User: The target is a putative acetyltransferase: MTWTIRPPRAEDQEALADIYLSVRRETFVWVDPGKFHREDFAAHTNGETIFVCEHADGRLAGFLSLWPEDDFIHMLYISSEFQGVGAGTALLRSLPQWPQHKYRLKCLVNNRRAKAFYLSHGFQVTGNGASPEGDYEELSFFPV
The starting binder is a nanobody: EVQLVESGGGLVQAGGSLRLSCVASGIIVKNYMMAWYRQPPGNERDWVATIANEYISYADSVKGRFTVSRDNAKNTLYLQMNSLEPEDTATYYCWDFPRNIWGQGTLVTVSS

Folding the sequences together gives this model.
């Protein structure tokens, strides 16, 4: 047994906010880290569908947020201590109908590690745009 | 359109077993993340178990005693509950992610 995939509980909110804050500060080094706040998790995920990846020892390894009506993966965040050990893959593979369903996301151009992760899972570049955090590419997964 | 109908609840003595069913319409159970929750009397709903593709997960309080399964031919999700204890007394709900749709619930009462 490696990963527990489940909806969030009330007691998870502090840990999820910590993951969101710390990973953004570590990953988006081209953005002023003072622009990332602990309150951002609740504000940015309000009304979204979230599920968490929990390690066997009870620590949260990461989470995914989804806009299911748009097939849109809004967020996929993995705590730095759990990166590279399969938590992100587990969250992707737990998505409804994966791999027989289309999904899309926006990935900042400067976030090379995230892009490599998505490409390795069969996502393709399908568009681009700009945001306050920088230029991004739209990445899409098409059903196999 | 999408409906989830739970059944199989009832009165059982401690140590006993029950199997709950959740019959789905408007979705195909095989393709969706489904979960079991329970609401003990006077309390909030608690997560019990999730099935998401190849990932099956259980709350610590039921691990080893409860088993989730599905029958794709009948479009039905099951919760097999063994070694029941009085604290398992609750209304049990199945839940459809990502549509956030709940069934009506089925009451399980475990007497000591």
Where do they meet?

Reply: All structures and binding outcomes here are predictions from modelled complexes, not measurements. The target site spans strand residues T4 to R6, T49 to F51 and L66, helical P68, A90, R93 and S94, and loops including P7 to R9 and L95 to W98.

The nanobody, numbered sequentially, uses N31, Y32 and M33 in CDR1, A52, N53, Y55 and S57 in CDR2, W95, F97 and P98 in CDR3, and framework W47. Each variant is built on and compared with the template, the best design so far.

User: Binder S57 lies against target T4 and hydrogen-bonds to the I5 backbone. Is the interaction likely to be reinforced by S57N?

Reply: No, likely undermined. The variant has no reliable placement, perhaps because asparagine is too long for serine's spot beside the strand.

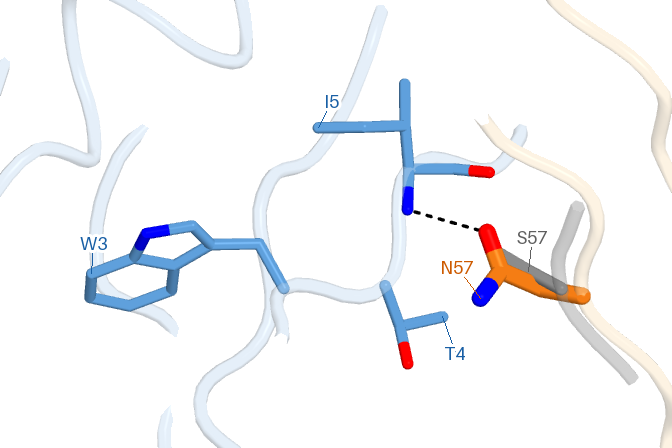
S57N beside target W3, T4 and I5, with the old side chain gray, the new one orange and target residues blue. Only one of the repeated predictions is pictured each time, with dashes for its possible hydrogen bonds; the description keeps to bonds found in a majority of the models.

User: Binder Y55 rests on target I5, A90, R93 and S94. Characterise the effect of Y55L.

Reply: Very unfavourable: predicted binding suffers greatly, and the docking becomes uncertain. Leucine probably cannot span strand and helix as the aromatic ring does.

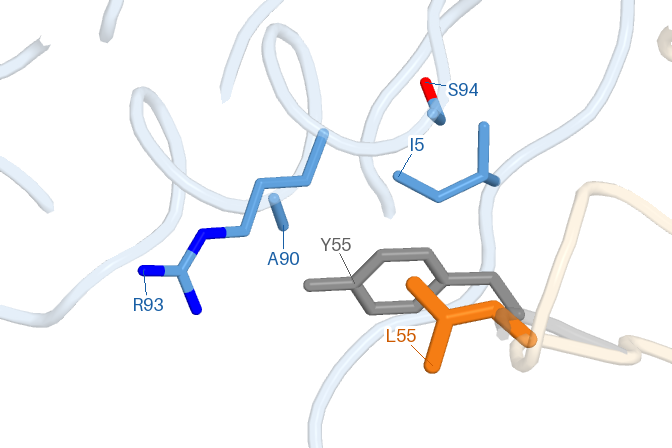
Y55L overlaid on the earlier pose, with target I5, A90, R93 and S94.

User: Binder F97 contacts target T49, F51, L66 and P96, while S57 meets T4 and I5. Estimate whether S57F with F97W improves, impairs or maintains binding.

Reply: It likely impairs binding severely, leaving no dependable arrangement. Either larger side chain could crowd the interface.

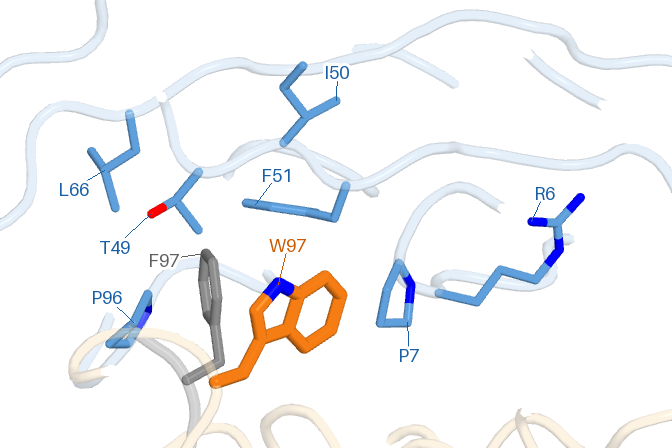
F97W overlaid on the earlier pose, near target T49, F51, L66 and P96.

User: Binder P98 touches target P68 and P96. What happens to affinity with P98I?

Reply: Predicted affinity rises, and this becomes the template. Isoleucine touches the same prolines, so the gain may come from freeing CDR3 of proline's backbone constraint.

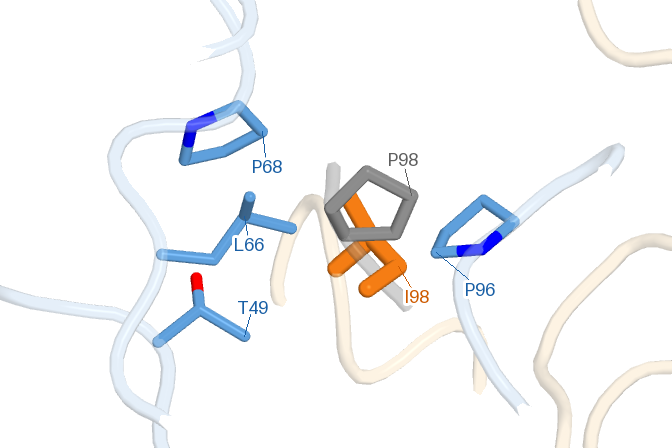
P98I with target T49, L66, P68 and P96.

User: E54 in CDR2 only grazes target R93. Is E54D likely to reinforce the interaction?

Reply: No, it is likely much undermined. D54 holds no steady contact, though binder W47 gains one with target P7. The shorter acid may reach the arginine less easily, but the contacts hardly explain so large a loss.

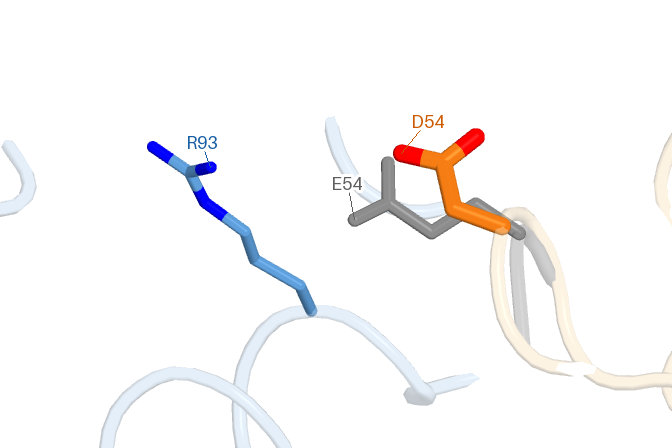
E54D beside target R93.

User: In CDR1, K30 brushes target Q97, while N31 presses against it and shares a backbone hydrogen bond. Characterise K30R with N31F.

Reply: Favourable: modelled binding improves, and both replacements join the template. Neither new residue keeps a stable target contact, but binder Y32 gains packing against Q97 relative to the previous template. The loop may settle differently, though neither replacement can be credited alone.

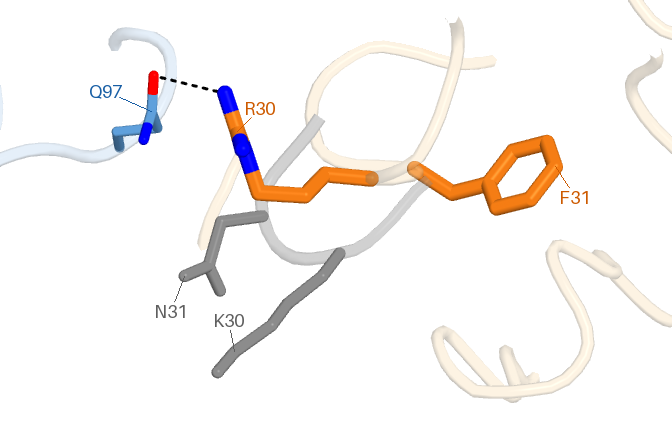
K30R and N31F near target Q97, with the old binder overlaid on the new pose.

User: Binder S57 still meets target T4 and the I5 backbone. Would S57V improve, impair or maintain binding?

Reply: It likely impairs binding greatly, with no convincing docking. Valine is branched and lacks a hydroxyl, suggesting that this position needs a compact hydrogen-bonding group.

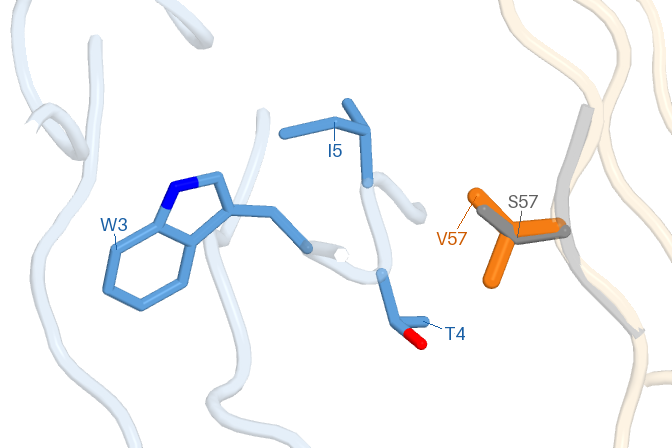
S57V overlaid on the earlier pose, with target W3, T4 and I5.

User: In this template, binder E54 lies against target R93 and forms a salt bridge with it. What happens to affinity with E54I?

Reply: Expected affinity falls. Isoleucine only skims R93 and cannot pair with its charge. Together with E54D, this suggests that both charge and reach matter.

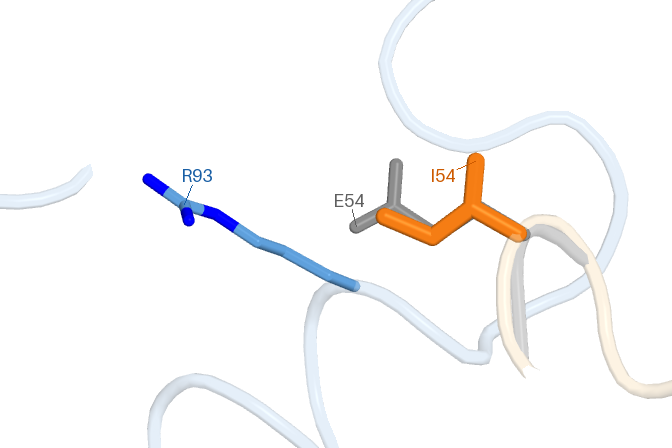
E54I beside target R93.

User: Binder I98 now contacts target F51, P68 and P96. Is I98G likely to reinforce the interaction?

Reply: Yes, likely reinforced, and G98 enters the template. Glycine only brushes target T49 and P68, but binder A52 gains contact with F51, F97 with T49, and N53 a hydrogen bond to the Q97 backbone. As with P98I, loop freedom may help other residues seat themselves.

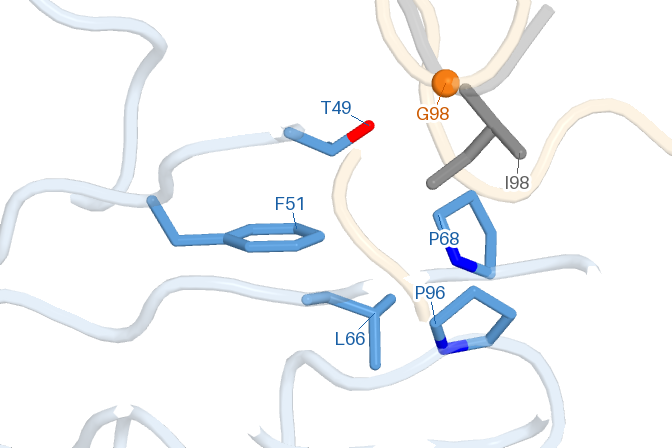
I98G with target T49, F51, L66, P68 and P96.

User: Binder Y32 rests on target P96 and Q97. Binder N53 touches S94 and L95 and hydrogen-bonds to the backbone of R93, L95, Q97 and W98. Characterise Y32H with N53G.

Reply: Very unfavourable: computed binding suffers badly, and no clear binding mode emerges. Losing the asparagine amide is a plausible cause, although histidine may contribute.

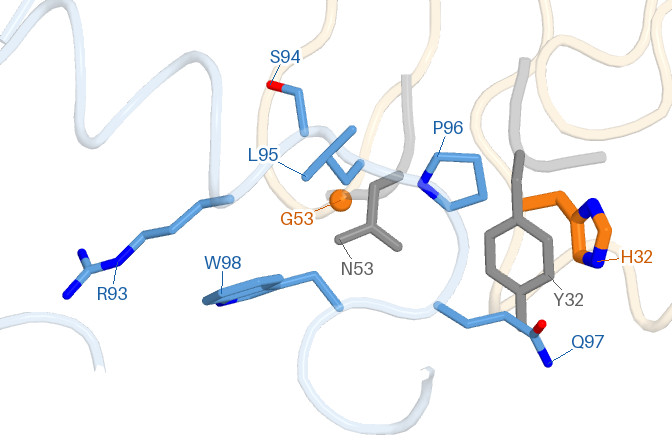
Y32H and N53G with target R93 through W98.

User: Binder A52 touches target F51, next to N53 and its backbone bonds. Estimate the effect of A52F with N53S.

Reply: The pair likely impairs binding severely, and its placement is uncertain. Phenylalanine may overfill a tight space, serine may fall short of the backbone, or both.

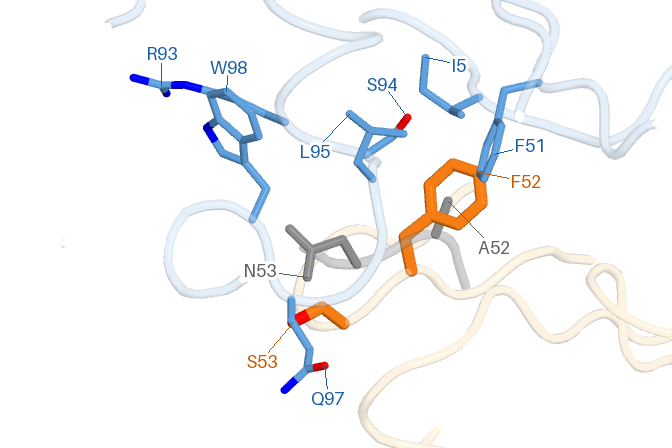
A52F and N53S overlaid on the earlier pose, near target F51, R93, L95, Q97 and W98.

User: Binder Y32 contacts target P96 and Q97, and G98 grazes T49 and P68. What happens to affinity with Y32F and G98P?

Reply: Predicted affinity falls sharply. Binder P98 meets target T49 and F31 reaches Q97, but F32 has no lasting contact, A52 loses F51, and N53 loses its bond and packing with L95. A stiffer CDR3 could be responsible, as could the missing tyrosine hydroxyl.

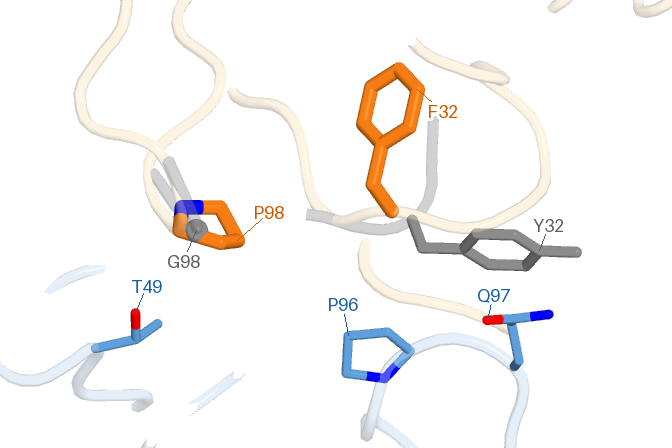
Y32F and G98P with target T49, P96 and Q97.

User: Binder N53 bonds to the target backbone between R93 and W98. Is N53W likely to reinforce the interaction?

Reply: No, likely heavily undermined, with no trustworthy fit. A bulky indole probably cannot replace a small amide that both donates and accepts hydrogen bonds.

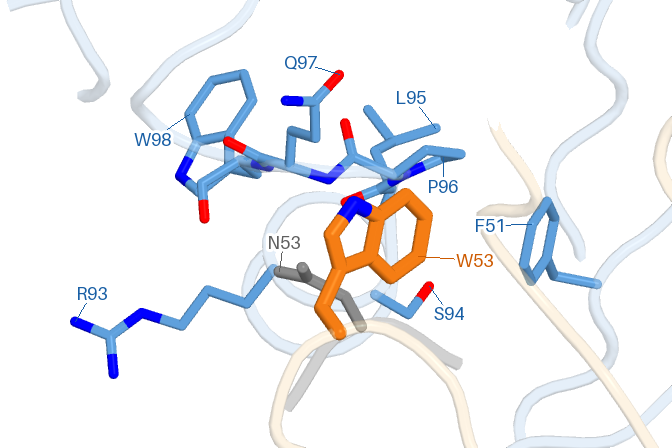
N53W overlaid on the earlier pose, with target F51 and R93 through W98.

User: A35 in CDR1 lightly touches target P7. Characterise A35Y.

Reply: Very unfavourable: modelled binding suffers greatly, and the complex is poorly defined. Despite alanine's slight contact, there may be no room for a ring.

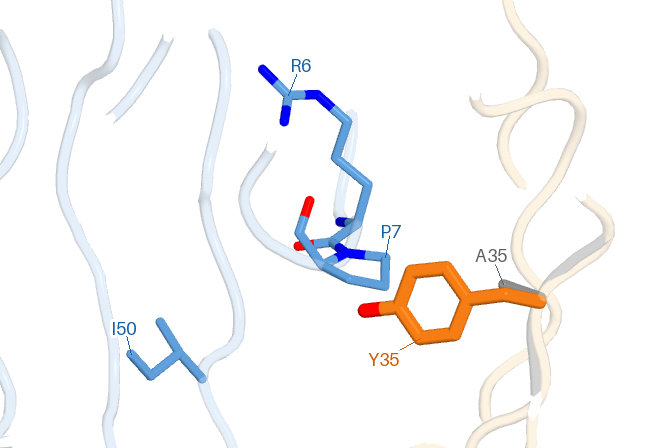
A35Y overlaid on the earlier pose, with target R6, P7 and I50.

User: Returning to binder N53 and its bonds to the target backbone, does N53S alone improve, impair or maintain binding?

Reply: It likely impairs binding greatly, again without a settled orientation. Polarity alone seems insufficient, since serine lacks the amide's reach and geometry.

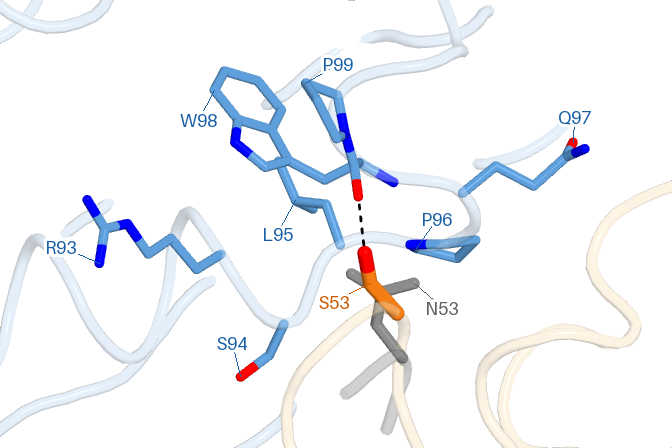
N53S with target R93 through P99.

User: Binder A52 sits against target F51. What happens to affinity with A52Y?

Reply: Expected affinity falls steeply, and the binder cannot be placed reliably. Tyrosine may wedge the surfaces apart and disturb neighbouring N53.

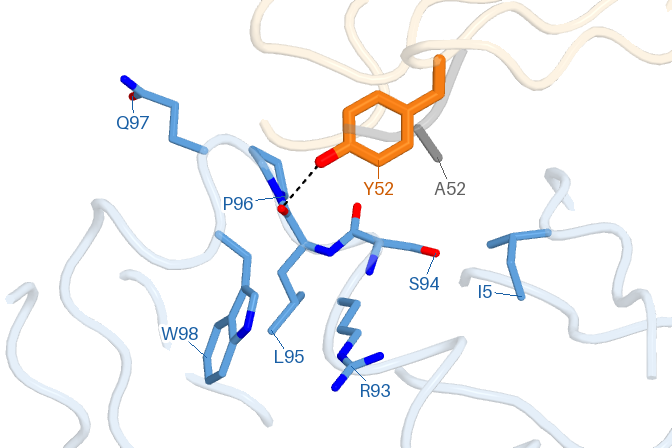
A52Y with target I5 and R93 through W98.

User: Binder M33 contacts target F51 and P96, while S57 meets T4 and I5. Are M33F and S57Y together likely to reinforce the interaction?

Reply: No, it is likely severely undermined, with no credible docking. Other replacements of S57 also do poorly, so M33F need not be the cause.

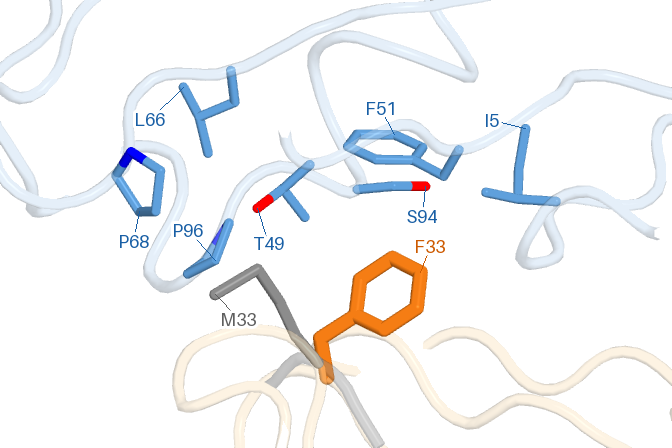
M33F near target T49, F51, L66 and P96.

User: Which design comes out best, and what does this target want?

Reply: The best carries K30R, N31F and P98G, and is predicted to bind far better than the start, with a confidently modelled interface: EVQLVESGGGLVQAGGSLRLSCVASGIIVRFYMMAWYRQPPGNERDWVATIANEYISYADSVKGRFTVSRDNAKNTLYLQMNSLEPEDTATYYCWDFGRNIWGQGTLVTVSS

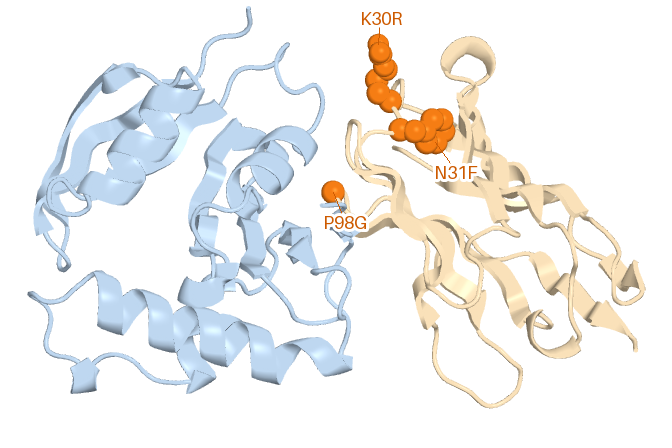
The final complex, with the target pale blue, the binder pale orange and side chains that differ from the start as orange spheres.

The predictions favor a closely fitted CDR2: asparagine at 53 to bond with the target backbone from R93 to W98, serine at 57 for the I5 backbone, tyrosine at 55 across strand and helix, glutamate at 54 near R93, and small alanine at 52 against F51.

Around it, binder Y32, M33 and F97 supply aromatic and hydrophobic contact with the target's F51, P96 and Q97 region, while binder W47, T50 and W95 cover the stretch around R6 and P7. None of these is varied alone, so their requirements are less certain.

The predictions also favor flexible glycine at binder 98, and R30 with F31 as a pair, although all three make little direct contact. They argue against rings at 35 or 52, proline at 98, shortening or neutralising E54, and giving up N53, Y55 or S57.